The target is a bacterial class I cytochrome c.

Target sequence: MKRSAVWLVPWLLVGLIVGCGPTETANPPSSTPSSNKPVVVNIAAGRALFQHVCAYCHGSQGQGGVRMGAPALWGPSGVIKGSSYDNQAALAGFIQQYMPLEAVNGVNPGSLTTSQANNVAAYILQQNK

Starting antibody Fv, with VH and VL each numbered sequentially: VH: QVQLVQSGAEVKKPGSSVKVSCKASGGRYRALIIIWVRQAPGQGLEWMGRIDMVFDGANYAQKFQGRVTITADKSTTTAYMELSSLRSEDTAVYYCARFLRISKRRWIIDWGQGTLVTVSS VL: DIQMTQSPSTLSASVGDRVTITCRASQSIDDYLAWYQQKPGKAPKLLIYKADSLQSGVPSRFSGSGSGTEFTLTISSLQPDDFATYYCQQFLMQPWTFGQGTKLEIK

The two are predicted to dock like this:
């Protein structure tokens, strides 16, 4: 299953990419701190970021249609519930890769961190419960 | 880069339907929004509607509500526009175009080559 | 619906002239305006997006300005390749309406 194959190939980086950075010294494996934990989200931070950025087009109530015909994200016309993006990983990945579609309040397209995208996705999914 | 390739010209009788395809191919960027625009001979551009290729949301201009259906097939990256109950005044070149943001100030707005639909008895 | 009105409908000019085409929106569209060039038998080509941003590959003699309800497309020194029909389009609110077009003809 590879919905990500199409969306995660950012562009034609020819398959000739050779990492040439110097290697770091090898260390013995130590405890694996955050990599062993499930993804932790902060819904309050997601709501705050949504209201300051995403609401510009999607509306503060997720109702959509504020700018450029942006879809509703929850409510009777919401497009997330029941879609292939009705889950944390898929929605966060989409948001990080594609949103926002224009710079809003200093947030440029493609500039959200993984944590920020996860927080916003969690907020949107909460609104669809 | 991405090219939008439309299906070929069609000649239709009044009262029938036409379905025009628009395939996004090549390139590294996906079409997120496909719009449909028509141009009658000697006339200007007329926006018909759009589809969100990711979430399948379609919207139509009021003039075409009830006669137009815009759909998408994500697996083939193809959008379709079907216009029913055709009349002679529906004779036009039908265009698809994609809107995609790739950076803060750069949009890709590419157009298909156009599909001539002629409605005559 | 937001109506887009272009003026003039037809413009005759000579190579080397500075030409200005205007587009008025019936309500504010902020800067959500695109300008297109269309030659006979061809699909429209994007020139300017978001009112003033020149599309990659478009000659620098083209420029756009405006916000709100009033917009202009300027060609600073008209070239033979510039004789075409020009359209504005708003994309703030659906339907994403076009202006009626301005035909730029050689004098």
């Amino acid at each position: 299953m590879k919905r990500s194959a199409v969306w995660l190939v950012p562009w034609l980086l020819v398959g000739l990419i050779v990492g040439c950075g110097p290697t770091e010294t090898a260390n013995p494996p130590s405890s694996t701190p955050s990599s062993n934990k499930p993804v932790v989200v902060n819904i309050a931070a997601g709501r705050a970021l949504f209201q300051h950025v995403c609401a510009y087009c999607h509306g503060s109530q997720g109702q959509g249609g504020v700018r450029m015909g942006a879809p509703a994200l929850w409510g009777p016309s919401g497009v997330i519930k029941g879609s292939s993006y009705d889950n944390q990983a898929a929605l966060a990945g989409f948001i990080q890769q594609y949103m926002p579609l224009e710079a809003v309040n200093g947030v440029n397209p493609g500039s959200l961190t993984t944590s920020q995208a996860n927080n916003v996705a969690a907020y949107i999914l909460q609104q669809n419960k | 880069q991405v090219q939008l390739v439309q299906s070929g010209a069609e000649v239709k009788k009044p009262g029938s339907s036409v379905k025009v395809s628009c395939k996004a191919s090549g390139g590294r960027y996906r079409a997120l929004i496909i719009i449909w625009v028509r141009q009658a001979p000697g006339q200007g551009l007329e926006w018909m509607g759009r589809i969100d290729m990711v979430f399948d949301g379609a919207n139509y201009a009021q003039k075409f509500q009830g006669r137009v259906t815009i759909t998408a097939d994500k697996s083939t990256t193809t959008a379709y526009m079907e216009l029913s109950s055709l009349r002679s005044e529906d004779t036009a070149v039908y265009y698809c175009a994609r809107f995609l943001r790739i950076s803060k100030r750069r949009w890709i707005i590419d157009w298909g080559q156009g599909t001539l639909v002629t409605v005559s008895s | 619906d937001i109506q887009m009105t272009q003026s003039p409908s037809t413009l005759s000019a000579s190579v080397g002239d500075r030409v200005t085409i205007t587009c008025r929106a019936s309500q504010s569209i902020d800067d959500y305006l695109a300008w297109y060039q269309q030659k006979p038998g061809k699909a429209p080509k994007l020139l300017i997006y978001k009112a003033d941003s020149l599309q990659s590959g478009v000659p620098s003699r083209f420029s756009g300005s405006g916000s709100g309800t009033e917009f202009t497309l300027t060609i600073s020194s008209l070239q033979p390749d510039d004789f075409a029909t020009y359209y504005c389009q708003q994309f703030l609110m659906q339907p994403w309406t076009f202006g009626q077009g301005t035909k730029l003809e050689i004098k």

Every structure and every effect reported here is computed rather than measured.

## Trial 1: VL 32 and 91

With VL tyrosine 32 to asparagine and VL phenylalanine 91 to isoleucine, is the antibody a weaker or stronger predicted partner? Much weaker, it appears.

Tyr32 in CDR-L1 lies against the target's Arg67, Met68 and Glu102 and hydrogen-bonds to Glu102, while Phe91 in CDR-L3 also meets Met68. Without the two rings, no reliable pose emerges. Smaller side chains probably cover this patch poorly, though either edit could be responsible.

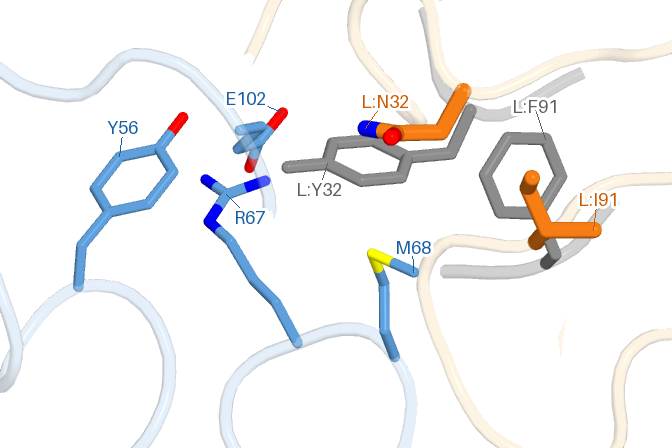
VL tyrosine 32 to asparagine and phenylalanine 91 to isoleucine on the earlier pose, with old side chains gray, new ones orange and the target's Tyr56, Arg67, Met68 and Glu102 blue. These views use one predicted model apiece and draw its polar contacts as dashes; some don't hold up in repeat predictions, and the text doesn't count them.

## Trial 2: VH 30

Predicted gain, loss or no change from VH arginine 30 to lysine? Essentially no change.

Arg30 in CDR-H1 only grazes the target's Tyr98, and lysine keeps the charge but finds no lasting contact. The pose shifts, and VH Arg50, Arg101 and Trp107 stop packing against the target's Gly69, Leu101 and Met68, respectively, at little apparent cost. The starting design remains the running best.

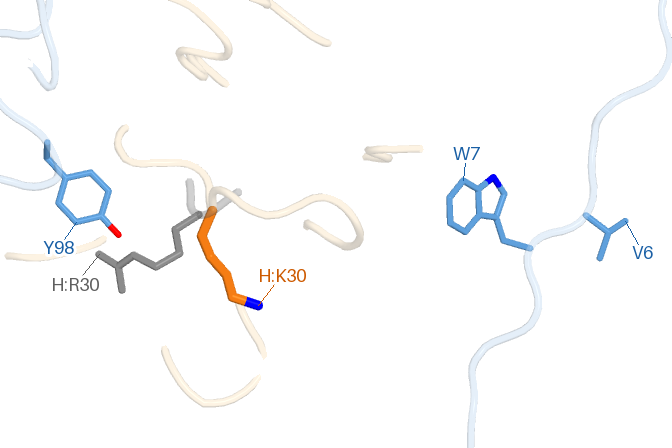
VH arginine 30 to lysine, with the target's Val6, Trp7 and Tyr98.

## Trial 3: VH 104 and VL 92

VH lysine 104 to valine plus VL leucine 92 to asparagine: good idea or bad idea for binding? Bad idea; predicted binding drops sharply.

Lys104 in CDR-H3 just brushes the target's Asn108 and Pro109. Leu92 does more, resting on the target's Arg67 and forming a backbone-to-backbone hydrogen bond with Met68. The variant has no dependable pose. Losing leucine's nonpolar surface is the likelier cause, but the edits aren't separated.

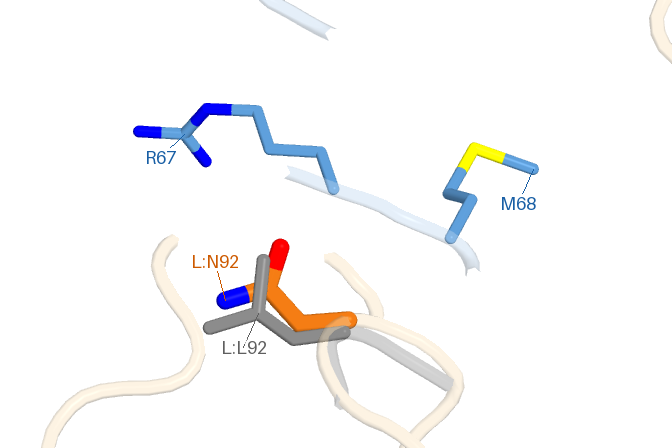
VL leucine 92 to asparagine on the earlier pose, with the target's Arg67 and Met68.

## Trial 4: VL 30

Does VL aspartate 30 to glycine make a weaker or stronger partner in the prediction? Far weaker, it appears.

Asp30 in CDR-L1 forms a salt bridge with the target's Arg67. Glycine has no side chain to offer, and the complex no longer settles convincingly. This single edit suggests that the charge pair is an anchor, although a floppier loop could contribute.

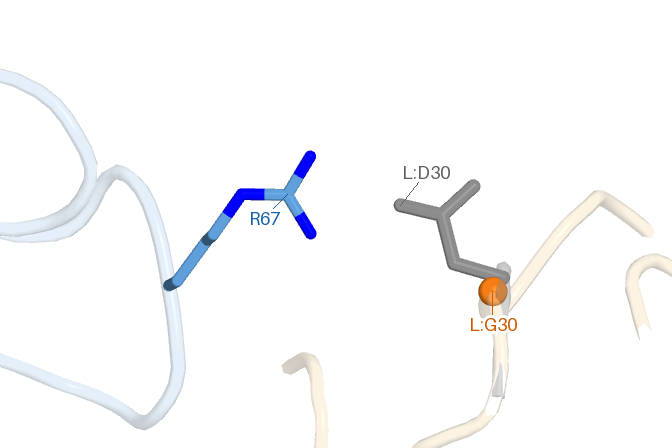
VL aspartate 30 to glycine on the earlier pose, with the target's Arg67.

## Trial 5: VH 29 and 103

Gain, loss or no change from VH tyrosine 29 to tryptophan with VH serine 103 to threonine? No real change is predicted.

Neither ring at position 29 in CDR-H1 holds a contact with the target. In CDR-H3, serine's faint touch on the target's Pro109 disappears as the pose shifts. Both conservative edits seem too peripheral to matter, and neither is kept.

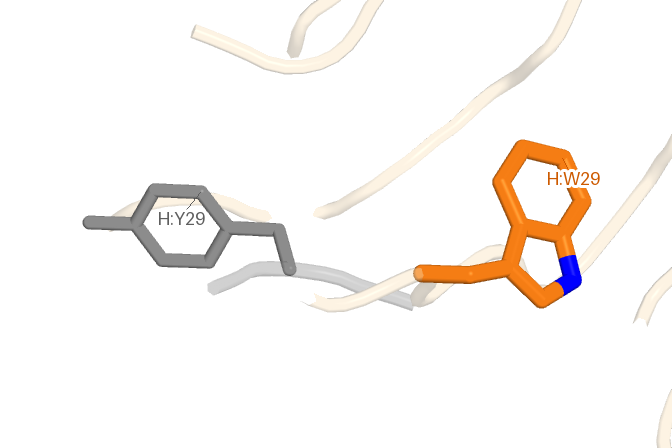
VH tyrosine 29 to tryptophan, with the old binder laid onto the new pose and no target residue close enough to draw.

## Trial 6: VL 91

Is VL phenylalanine 91 to leucine a good idea or a bad one? A bad one; modelled binding falls steeply.

Phe91 sits against the target's Met68, and with leucine there is no trustworthy pose. This time the edit stands alone, so being hydrophobic is evidently not enough. Methionine's sulfur often pairs well with aromatic rings, and the ring may also brace the neighboring antibody loops.

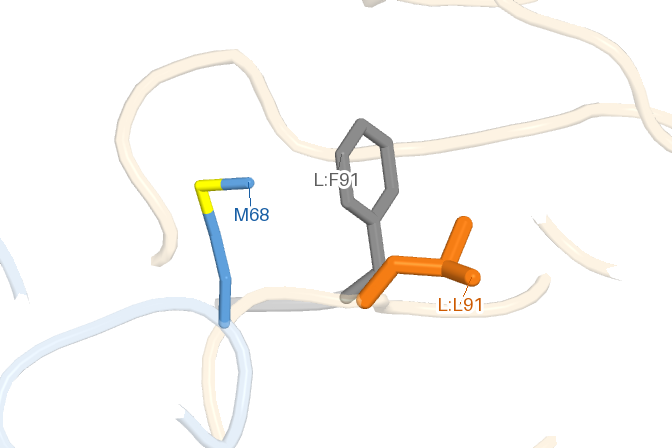
VL phenylalanine 91 to leucine, with the target's Met68.

## Trial 7: VH 107

Is the VH tryptophan 107 to proline variant a weaker or stronger partner? Stronger, by prediction.

Trp107 in CDR-H3 presses on the target's Met68, whereas proline makes no consistent contact and the pose shifts. The contacts don't explain the gain. Proline may hold the loop in a useful shape, or removing a bulky ring may relieve crowding. This variant becomes the running best.

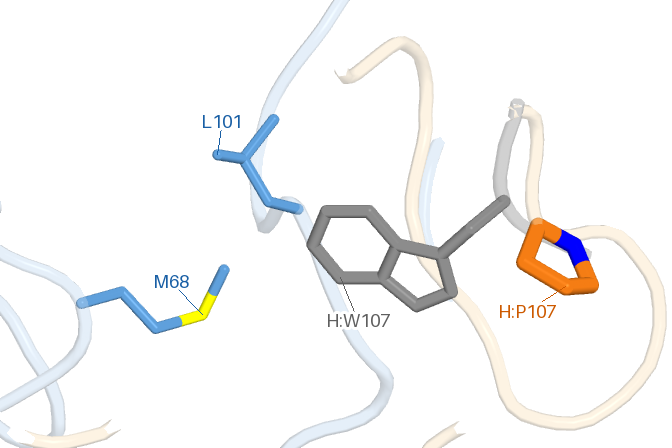
VH tryptophan 107 to proline, with the target's Met68 and Leu101.

## Trial 8: VH 32 and VL 91

Gain, loss or no change from VH leucine 32 to lysine and VL phenylalanine 91 to methionine? A large predicted loss.

Leu32 in CDR-H1 leans on Tyr98 in a target helix, and VL Phe91 still meets the target's Met68. The variant finds no reliable pose. A charge may suit that aromatic surface poorly, but position 91 has already proved sensitive, so lysine can't be singled out.

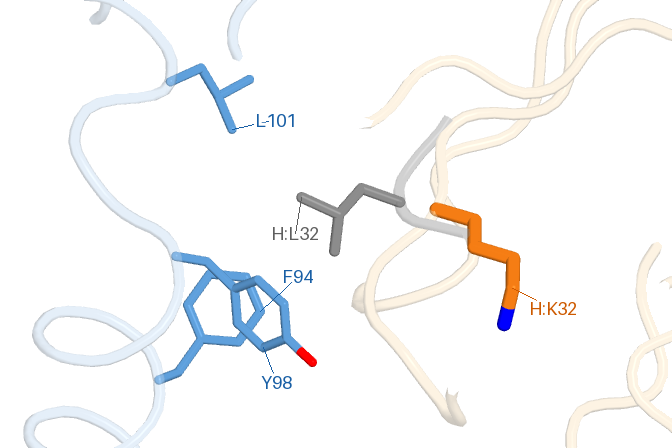
VH leucine 32 to lysine on the earlier pose, with the target's Phe94, Tyr98 and Leu101.

## Trial 9: VH 54 and VL 30

How about VH valine 54 to proline with VL aspartate 30 to glutamate: good idea or bad? Good idea; predicted affinity rises.

In CDR-H2, proline takes over valine's contacts with the target's Tyr85 and Phe94, and glutamate preserves the salt bridge to Arg67. The pose shifts, and VH Ile102 gains packing against the target's Leu101. A stiffer loop or a longer acid could each help, so the credit stays with the pair. Both join Pro107 in the running best.

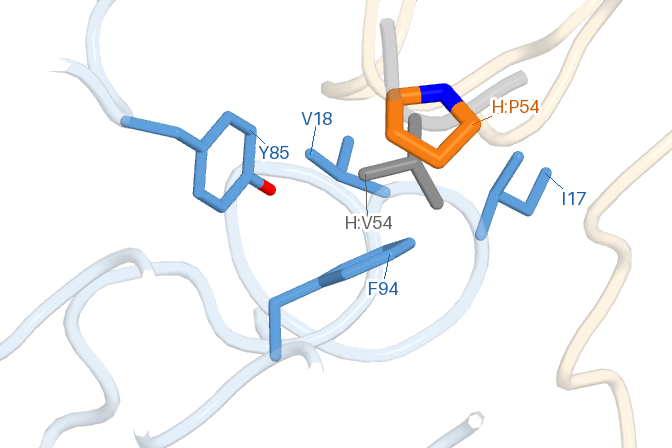
VH valine 54 to proline, with the old binder laid onto the new pose and the target's Ile17, Val18, Tyr85 and Phe94.

## Trial 10: VH 54 and 104

Do VH proline 54 to leucine and VH lysine 104 to threonine make a weaker or stronger partner? Much weaker, the prediction says.

Pro54 nestles against the target's Tyr85 and Phe94, while Lys104 now only skims Ala103. No convincing pose survives the edits. Since valine and proline both fit at 54, leucine may simply reach too far, though threonine could also disturb CDR-H3.

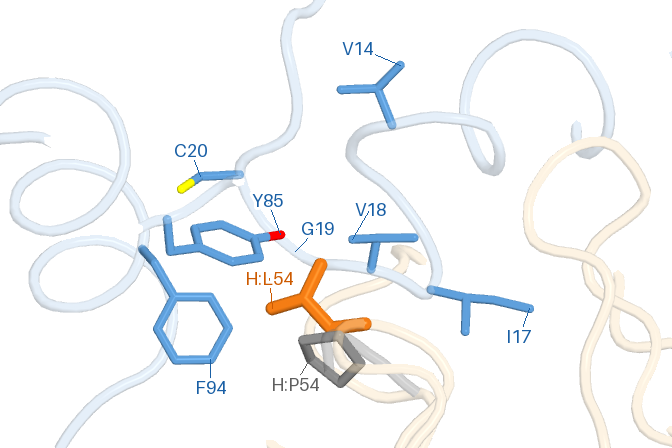
VH proline 54 to leucine on the earlier pose, with target residues including Tyr85 and Phe94.

## Trial 11: VH 31

Gain, loss or no change from VH alanine 31 to phenylalanine? A heavy loss, as modelled.

Ala31 in CDR-H1 has no regular contact. Phenylalanine reaches the target's Phe94 and Tyr98, and VH Arg30 now packs against Tyr98 too. But the pose shifts: VH Arg101 loses its hydrogen bond to the target's Gln97 backbone, VH Ile102 comes off Leu101, and VL Phe91 comes off Met68. The new ring seems to win local contacts by levering more valuable ones apart.

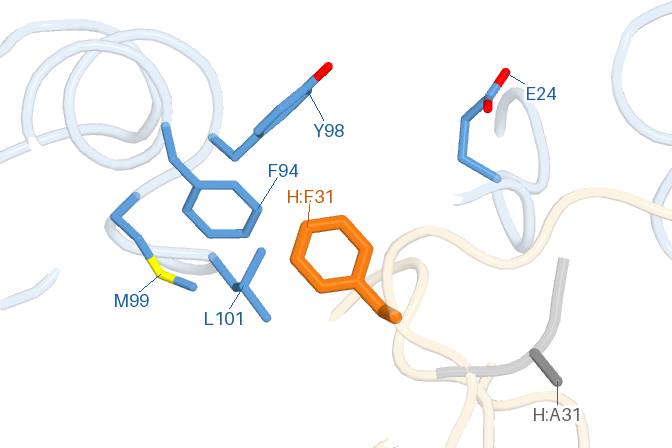
VH alanine 31 to phenylalanine, with the old binder laid onto the new pose and target residues including Phe94, Tyr98 and Leu101.

## Trial 12: VH 103

VH serine 103 to isoleucine: good idea or bad idea? Neither, really. Predicted binding holds steady.

Serine lightly touches the target's Leu101 and Pro109, and isoleucine keeps neither contact. In the shifted pose, VH Phe99 picks up Leu101 while VH Arg101 lets go of the target's Gln97 backbone. The trade may simply balance, and the running best keeps serine.

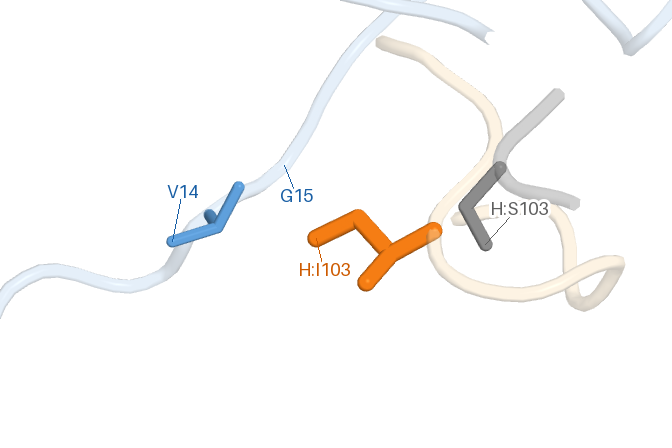
VH serine 103 to isoleucine, with the old binder laid onto the new pose and the target's Val14 and Gly15.

## Trial 13: VH 30 and 32

With VH arginine 30 to glycine and VH leucine 32 to glycine, is the partner weaker or stronger? It is predicted to be far weaker.

Arg30 only brushes the target's Gln97 and Tyr98, but Leu32 sits firmly on Phe94 and Tyr98. Neither glycine holds a contact, and the antibody adopts a different pose. Losing leucine's packing is a plausible cause, as is loosening CDR-H1 with two glycines.

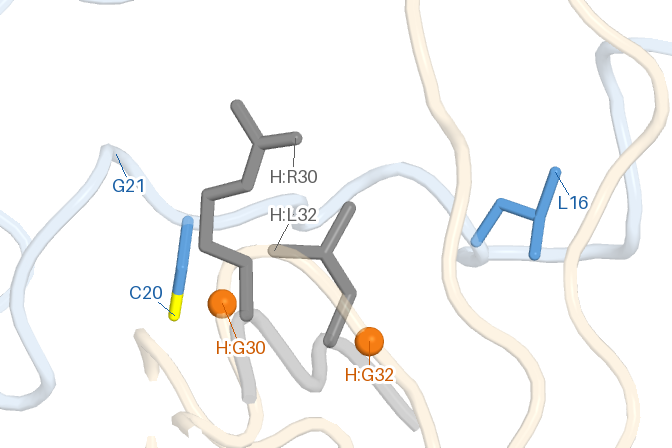
VH arginine 30 and leucine 32 to glycine, with the old binder laid onto the new pose and the target's Leu16, Cys20 and Gly21.

## Trial 14: VH 27 and VL 30

Gain, loss or no change from VH glycine 27 to alanine with VL glutamate 30 to arginine? A predicted loss.

Position 27 in CDR-H1 has no stable contact either way. At VL 30, the salt bridge to the target's Arg67 is gone, and in a different pose the new arginine merely grazes Asn108. Charge reversal is the natural suspect, consistent with glycine's effect here, though alanine isn't tested alone.

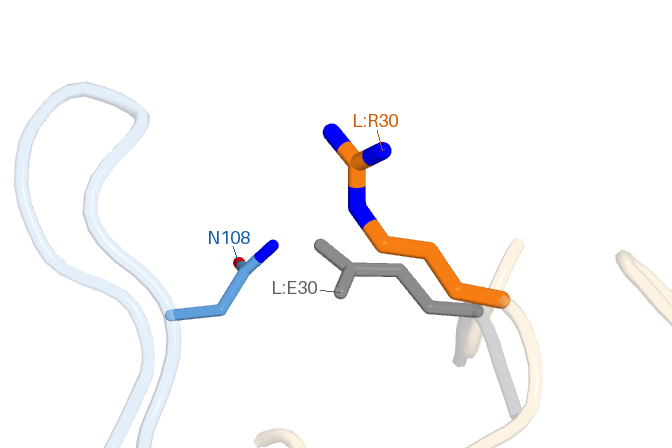
VL glutamate 30 to arginine, with the old binder laid onto the new pose and the target's Asn108.

## Trial 15: VH 104

Is VH lysine 104 to methionine a good or bad idea for binding? Neither; the prediction hardly moves.

A glancing contact with the target's Ala103 gives way to one with Pro109 as the pose shifts. The charge looks dispensable, and the edit isn't kept. That points toward the companion edits in trials 3 and 10, although branched valine and threonine might strain the loop where methionine doesn't.

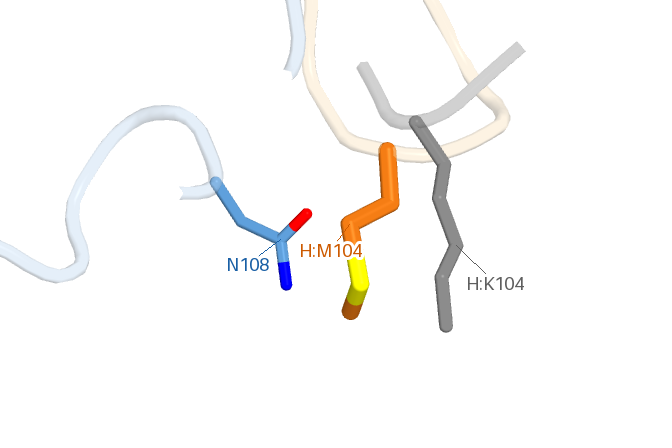
VH lysine 104 to methionine, with the target's Asn108.

## Trial 16: VH 32 and VL 92

Do VH leucine 32 to tyrosine and VL leucine 92 to glycine give a weaker or stronger partner? Far weaker, going by the prediction.

VH Leu32 covers the target's Phe94 and Tyr98, while VL Leu92 meets Arg67 and the backbone of Met68. The variant lacks a dependable pose. Tyrosine may crowd the helix, and glycine gives up packing and may loosen the backbone. Either could account for the drop.

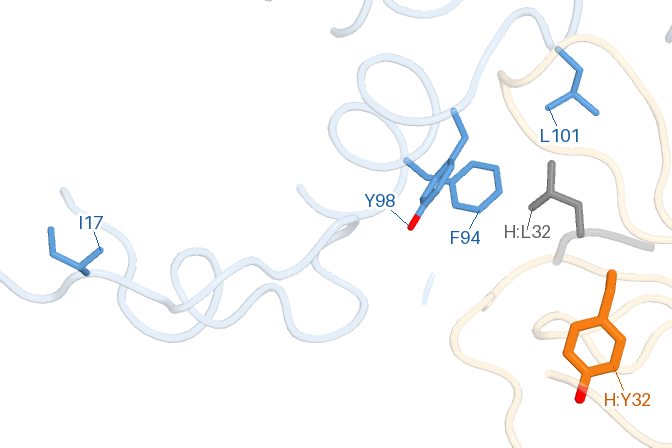
VH leucine 32 to tyrosine, with the target's Ile17, Phe94, Tyr98 and Leu101.

## Trial 17: VL 96

Gain, loss or no change from VL tryptophan 96 to arginine? About the same binding is expected.

Trp96 in CDR-L3 rests on the target's Met68, and arginine instead hydrogen-bonds to that residue's backbone. As the pose shifts, VH Arg101 moves its hydrogen bond from the target's Gln97 backbone to that of Leu101, and packs there in place of VH Ile102. The new contacts seem to offset the old, and tryptophan stays.

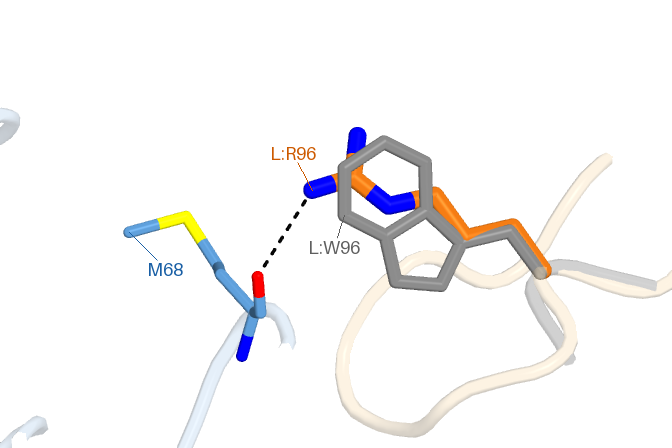
VL tryptophan 96 to arginine, with the old binder laid onto the new pose and the target's Met68.

## What this target wants

The best design comes from trial 9 and carries VH tryptophan 107 to proline, VH valine 54 to proline and VL aspartate 30 to glutamate. It is predicted to bind far better than the start, with moderate confidence in the modelled interface.

Final design: VH: QVQLVQSGAEVKKPGSSVKVSCKASGGRYRALIIIWVRQAPGQGLEWMGRIDMPFDGANYAQKFQGRVTITADKSTTTAYMELSSLRSEDTAVYYCARFLRISKRRPIIDWGQGTLVTVSS VL: DIQMTQSPSTLSASVGDRVTITCRASQSIEDYLAWYQQKPGKAPKLLIYKADSLQSGVPSRFSGSGSGTEFTLTISSLQPDDFATYYCQQFLMQPWTFGQGTKLEIK

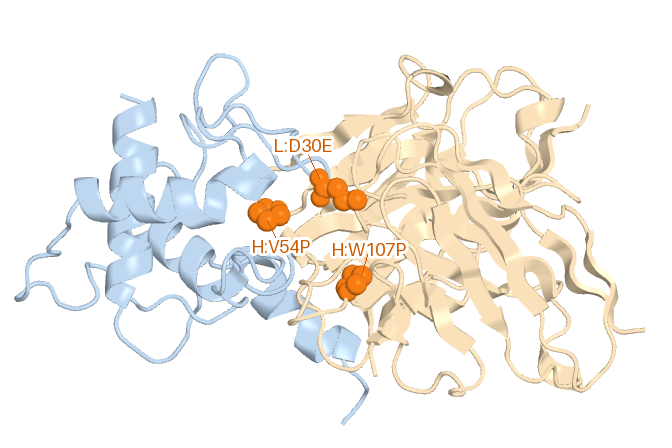
The final complex, with the target pale blue, the binder pale orange and side chains that differ from the start as orange spheres.

Around the target loop bearing Arg67 and Met68, the predictions favor an acid at VL 30 and phenylalanine at VL 91, each backed by a single edit. Paired edits also argue, less directly, for keeping VL Tyr32 and Leu92. VH Arg50 and VL Gln94 meet the same loop, and VL Lys50 forms a salt bridge with the target's Glu102, but these three are untested.

Against the target's Tyr85, Phe94 and Tyr98, the predictions favor modest nonpolar side chains: leucine at VH 32 and proline or valine at VH 54, beside the unedited VH Phe55. In CDR-H3 they favor proline at 107, with VH Arg101 reaching the target's Gln97 backbone and VH Ile102 lying against Met68, Leu101 and Glu102. VH 29, 30, 103 and 104 and VL 96 tolerate some substitutions without a predicted gain.

The edits to avoid, on these predictions, are those that remove or reverse the charge at VL 30, give up the ring at VL 91, or add a bulky ring at VH 31, where new contacts come at the expense of existing ones.